Student: Which surface of the target does the binder cover? The target is superoxide dismutase from Halomonas: MAFLPPALPYEKHALEPQLSVDWISERYDGRHRHCLERLNTLVADSPLADASLEDLLQRTSGETFSLAAEAWSLTFYWHCLAPRGGKPAGAMARAIEAGFGSFAQFERAMKAAARDNRTSAWSWLVQDVNGELTVIDSPCPLASDHFPLLAIEASGPGAHSRQTPDHRAYLKAVWKVINWDFVARQHADAGG

The starting design is a 63-residue minibinder: MRLKVTVMRQGEDYAVTVITEDGESRTERYPATEESYRAIRAAIDEARERGAYVRAMLLGPRR

The two are predicted to dock like this:
């Protein structure tokens, strides 16, 4: 089965003014579609032709793994964003406060992780096997004991370095459009 | 038993992938309907009631 682009949970313009329609289109119609099209080519006429992204993450390396990780992570990322952001509430807010001290301290930690990330395209809020929240850098956490709650793409548009004003503006903008309801649902499902 | 489950909408289907601790995975496809989604949720809950440790990621369009 050929990989198909997932539906966006919102209209492409819905995240403006924080994330422009051009930015969303470049990531979704450009990068995400390219990953899937390249994966379809790489797995065609092979034992992996019917593999899921998750299968590819478990059984491959190199370009196939990297593209599968990016495609999976982009799918998750789209659900991490919403036209109107907000703040975590209830159990999610309490867990963040317990793990990081305060929401403001968590925000600083997450933005610092994305800014300083040298190892992958993604920084993640995850929950470990002990229920503890932490921030990690990973191309995709599916192969680890960590359960993903929130993904932030570490590299913003157009930045050569993650220490630039453009990158800081990107992190500020994306922070305003986080889908805290989705994050809370991931947290609740993690607990059983 | 520890399972990771992903549910993604691909076209007109939900693709449901179950990944075991040893890295084996299986994917099943269902029509992307409310009935299928409820059945998938119920199956996850039933596995938990039987003692499975299930981590689920539900990545389809929804409210």
């Amino acid at each position: 089965m050929a990989f198909l682009p997932p539906a966006l949970p919102y209209e492409k313009h819905a995240l403006e003014p924080q994330l422009s329609v051009d930015w969303i289109s470049e990531r979704y119609d450009g990068r995400h579609r390219h990953c899937l099209e390249r994966l379809n080519t790489l797995v065609a006429d092979s034992p992996l032709a019917d593999a899921s992204l998750e299968d590819l993450l478990q059984r491959t390396s190199g370009e196939t793994f990297s593209l599968a990780a990016e495609a999976w992570s982009l799918t998750f990322y789209w659900h991490c964003l919403a036209p109107r952001g907000g703040k975590p509430a209830g159990a999610m807010a309490r867990a963040i406060e317990a793990g990081f001290g305060s929401f403001a301290q968590f925000e600083r930690a997450m933005k610092a992780a994305a800014r300083d990330n040298r190892t992958s395209a993604w920084s993640w809020l995850v929950q470990d096997v002990n229920g503890e929240l932490t921030v990690i850098d990973s191309p995709c956490p599916l192969a680890s004991d960590h359960f993903p709650l929130l993904a932030i793409e570490a590299s913003g548009p157009g930045a050569h370095s993650r220490q630039t004003p453009d990158h800081r503006a990107y992190l500020k903008a994306v922070w305003k459009v986080i889908n805290w309801d989705f994050v809370a649902r991931q947290h609740a499902d993690a607990g059983g | 038993m520890r399972l990771k489950v992903t549910v993604m909408r691909q076209g007109e289907d939900y693709a449901v992938t179950v990944i075991t601790e040893d890295g084996e995975s299986r994917t099943e496809r269902y029509p992307a309907t409310e009935e299928s989604y409820r059945a998938i949720r119920a199956a996850i809950d039933e596995a938990r009631e039987r003692g499975a440790y299930v981590r689920a990621m539900l990545l389809g369009p929804r409210r």

Tutor: Its sheet covers an aromatic patch formed by the target's W72, F76, F147 and F182, bordered by a polar helix around E54 and a loop around L142. All structures and outcomes here are computed, with predicted complexes judged at the interface, and none is measured.

Student: With that design as the template, what does the binder mutation R48->H do?

Tutor: Predicted affinity falls. From the binder's helix, R48 hydrogen-bonds to the backbone of target D189 and rests against G192. Histidine makes no lasting contact, probably because it is too short, so the template stays.

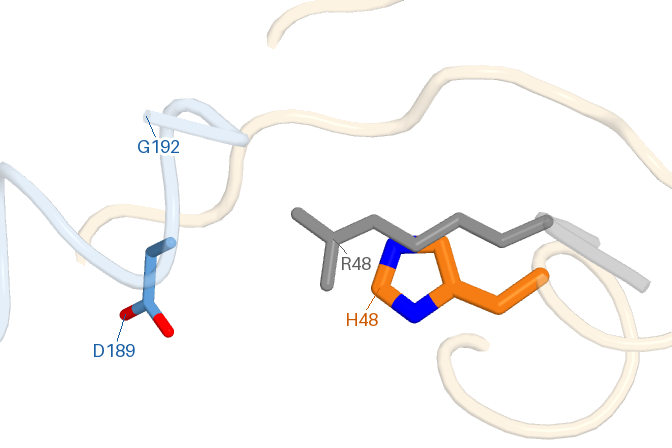
R48->H near target D189 and G192, with the old side chain gray, the new one orange and target residues blue. In every panel, a dashed line is a polar contact in that particular model; the description keeps to bonds found in a majority of the models.

Student: What about G23->R, in the third strand?

Tutor: This candidate is expected to be a much stronger binder and becomes the template. Glycine only grazes target Q58. Arginine reaches the target's loop, hydrogen-bonding to the A143 backbone, lying against S144 and forming a salt bridge with D145. Binder S25 also gains a hydrogen bond to target R59, while binder K4 loses its bond to L142 and binder L59 its contact with T75. Engaging more of the loop plausibly outweighs those losses.

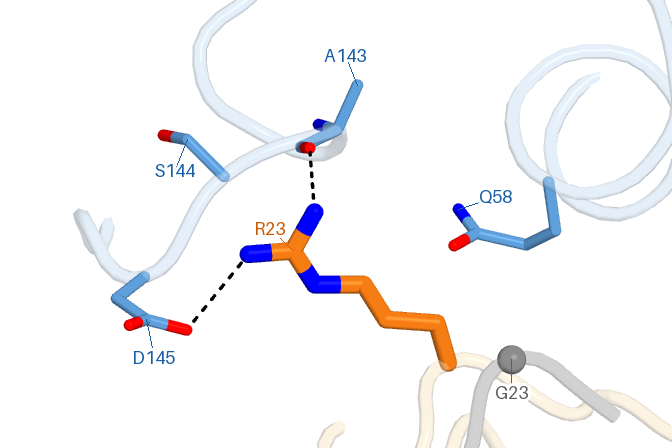
G23->R with target Q58, A143, S144 and D145.

Student: And M8->I, in the first strand?

Tutor: It is predicted to be very damaging. Methionine lies against target W72 and T75, whereas isoleucine keeps only T75. Binder T17 and S25 also lose hydrogen bonds to target S52 and R59. A shorter, branched side chain may fit this spot less easily.

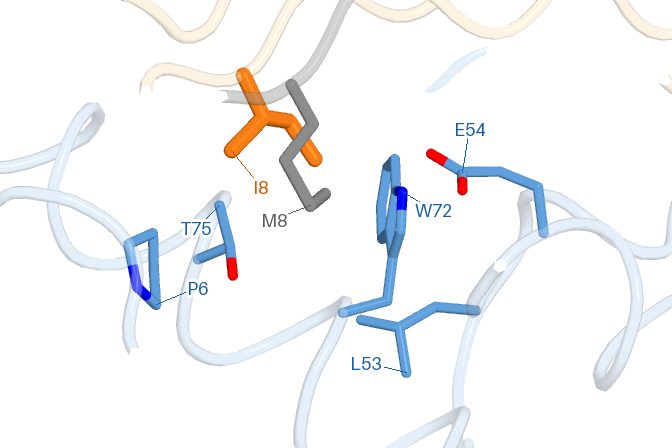
M8->I with target P6, L53, E54, W72 and T75.

Student: How does M57->K fare, in the fourth strand?

Tutor: It is far inferior by the score. Binder M57 nestles among target W72, L142, F147 and P148. With lysine, the prediction cannot place the binder reliably, so there are no new contacts to read. Burying a charge among nonpolar groups is the likely cost.

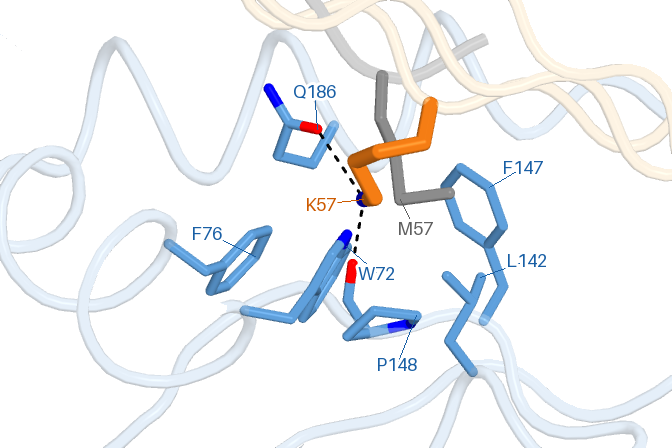
M57->K with target W72, F76, L142, F147, P148 and Q186.

Student: What happens with M57->N, which is uncharged?

Tutor: Predicted affinity falls sharply. Asparagine keeps target F147 and hydrogen-bonds to Q186, and binder A56 gains a backbone bond with D189. But the contacts with W72, L142 and P148 disappear, as do binder S25's bonds to R59. Polar bonds seem a poor substitute for filling this hydrophobic site.

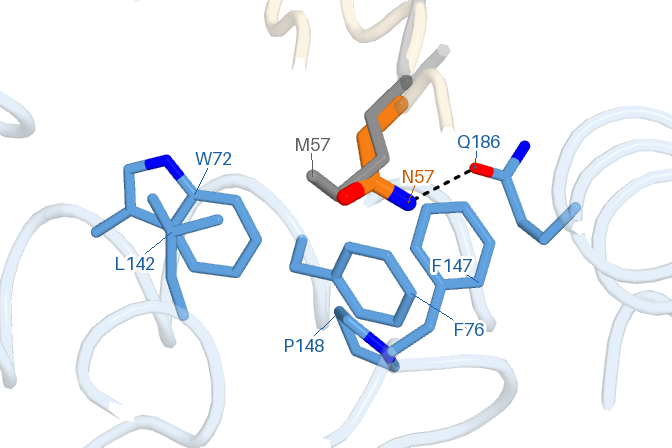
M57->N with target W72, F76, L142, F147, P148 and Q186.

Student: What does I19->A do in the second strand?

Tutor: It is expected to hurt badly. Binder I19 sits against target Q58 and L142, and with alanine no dependable arrangement of the complex emerges. A methyl group probably leaves too much of that space empty.

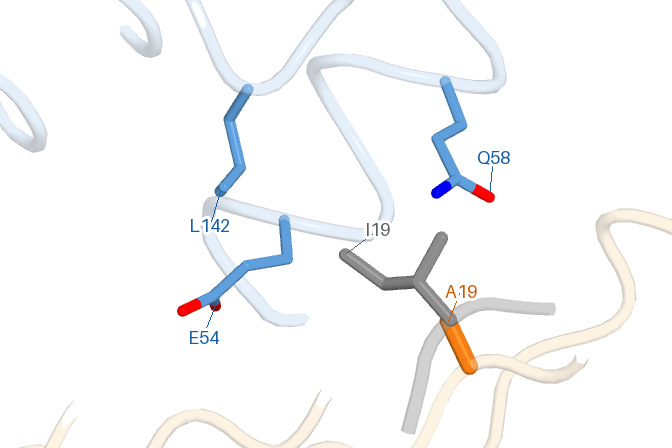
I19->A with target E54, Q58 and L142.

Student: Back at binder position 8, what about M8->L?

Tutor: That is expected to be a far weaker binder. Where methionine meets target W72 and T75, leucine merely brushes L53, E54 and T75. Binder K4 regains its bond to L142, but S25 loses its bonds to R59 and R55 its bond to the A190 backbone. Together with isoleucine, this suggests that methionine's slender, flexible shape matters beyond its hydrophobicity.

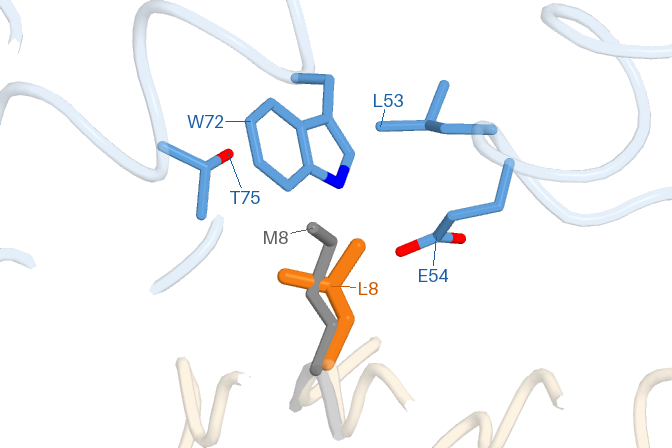
M8->L with target L53, E54, W72 and T75.

Student: And K4->E, in the first strand?

Tutor: Predicted affinity drops steeply. Binder K4 donates a hydrogen bond to the backbone of target S144. With glutamate, the binder's placement is uncertain. A carboxylate cannot donate to a backbone carbonyl, and nearby target D145 may also repel it.

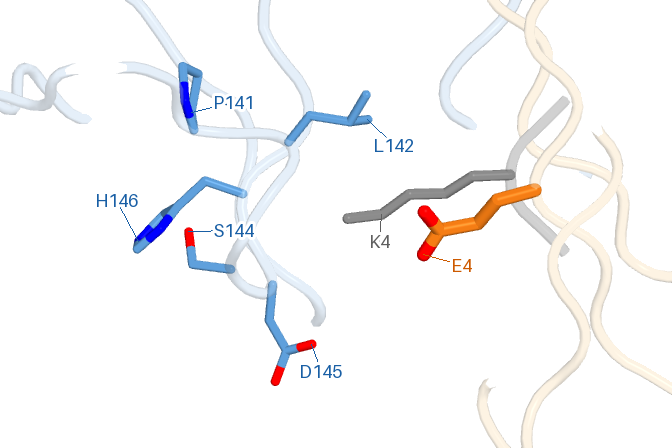
K4->E with target P141, L142, S144, D145 and H146.

Student: How does I19->R compare with the template?

Tutor: It is far inferior by the score. Arginine keeps isoleucine's contact with target Q58 but loses L142. Binder R23 and S25 also give up their hydrogen bonds to A143 and R59. Taken with alanine, this suggests the position wants moderate, nonpolar bulk.

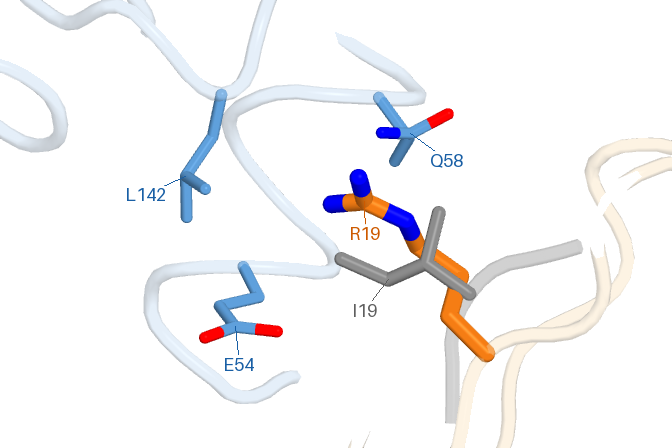
I19->R with target E54, Q58 and L142.

Student: What about M57->R?

Tutor: It is predicted to be severely damaging. Methionine's fit among target W72, L142, F147 and P148 gives way to a complex too uncertain to interpret. Arginine can stack on aromatic rings, but like lysine and asparagine it is probably too polar here.

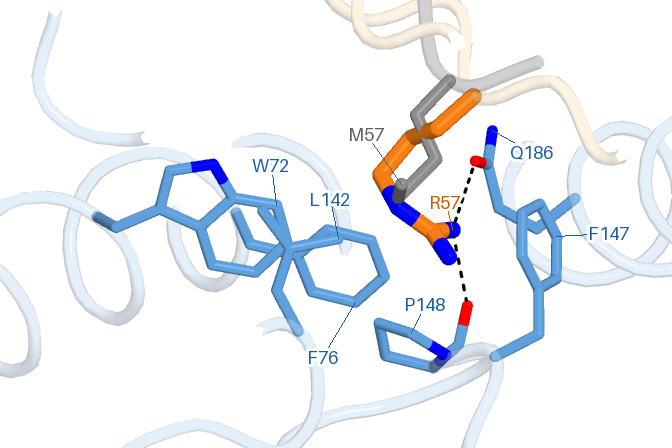
M57->R with target W72, F76, L142, F147, P148 and Q186.

Student: Next door in the fourth strand, what does L58->M do?

Tutor: Predicted affinity rises, and this candidate becomes the template. Leucine only skims target F182 and Q186, and methionine only F182. Elsewhere, binder K4 gains a hydrogen bond to the H146 backbone and G60 a backbone bond to H79, while R55 loses its bond to A190 and M57 its contact with L142. The effect may be indirect, through how the strand settles.

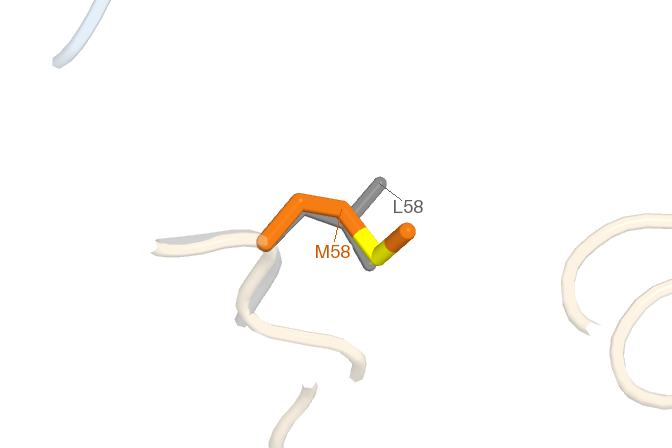
L58->M, with no target residue close enough to be drawn.

Student: And M58->F on that template?

Tutor: It is expected to help, so phenylalanine is carried forward. Like methionine, it has only a glancing contact with target F182, and the contacts do not explain the gain.

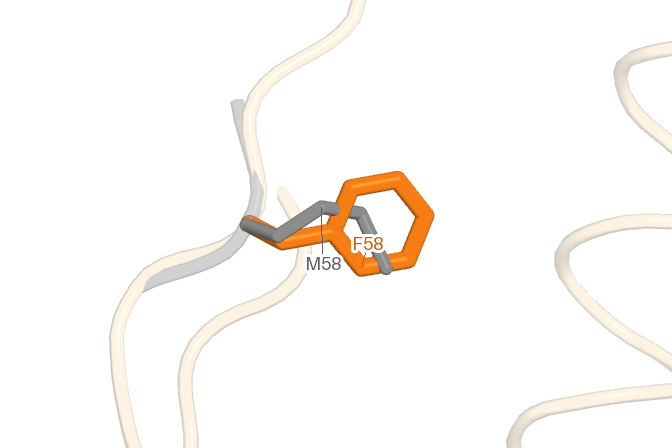
M58->F, with no target residue near enough to appear.

Student: What comes of L59->E, further along the same strand?

Tutor: The candidate is expected to be a much weaker binder. Binder L59 lies against target W72, T75, F76, H79 and F182. Glutamate keeps T75 and H79, hydrogen-bonding to the latter, but loses W72, F76 and F182, and binder G60 loses its bond to H79. Gains elsewhere, including a salt bridge from binder R41 to target D189, apparently cannot replace that hydrophobic fit.

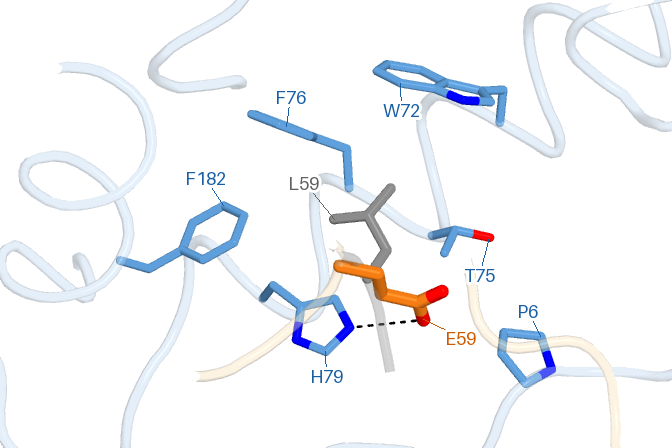
L59->E with target P6, W72, T75, F76, H79 and F182.

Student: How about R26->Q, in the third strand?

Tutor: It is predicted to be tolerated, with about the same score, and the template stays. Both side chains make only marginal contact with target D55 and R59, so the charge probably contributes little.

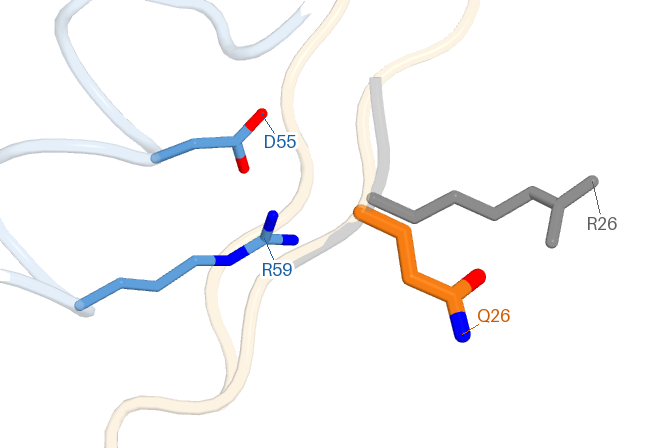
R26->Q with target D55 and R59.

Student: And R23->Y?

Tutor: Predicted affinity is essentially unchanged, so arginine stays. In this template, binder R23 hydrogen-bonds to the backbone of target A143. Tyrosine instead rests on S144 and hydrogen-bonds to the backbone and side chain of D145, while binder K4 picks up a bond to L142. Reaching the loop with a hydrogen-bonding group seems to matter more than positive charge.

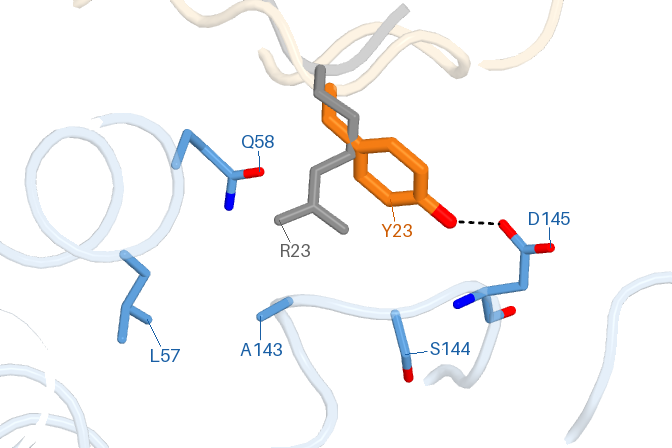
R23->Y with target L57, Q58, A143, S144 and D145.

Student: Which design comes out best overall?

Tutor: The one carrying G23->R + L58->F, which is far superior to the start by the score and has a confidently predicted interface: MRLKVTVMRQGEDYAVTVITEDRESRTERYPATEESYRAIRAAIDEARERGAYVRAMFLGPRR

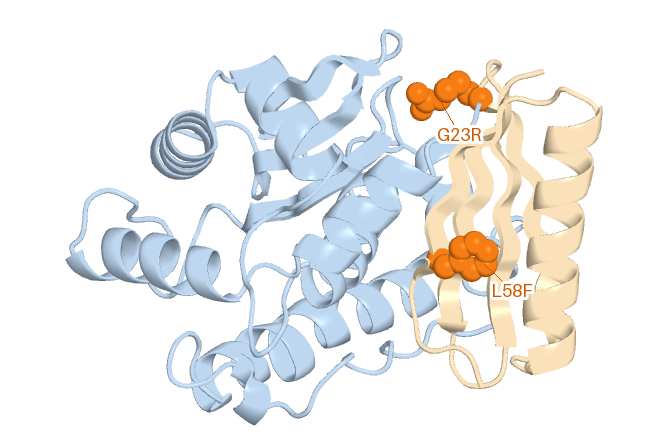
The whole final complex, with the target pale blue, the binder pale orange and side chains that differ from the start as orange spheres.

Student: So what does this target want from a binder?

Tutor: The predictions favor a nonpolar center, with binder M57 and L59 against the target's aromatic patch, supported by flexible M8 near T75 and by I19 against Q58. At the rim they favor long hydrogen-bond donors: binder K4 and either arginine or tyrosine at 23 for the target's A143 to D145 loop, and R48 for the D189 backbone. Binder T6, T17, S25 and T27 hydrogen-bond to the target's stretch from S52 to R59, though no mutation tests them. Phenylalanine is favored at binder position 58 for unclear reasons, and 26 accepts glutamine.

The predictions argue against polar or charged side chains at 57, glutamate at 4 or 59, isoleucine or leucine at 8, alanine or arginine at 19, and histidine at 48.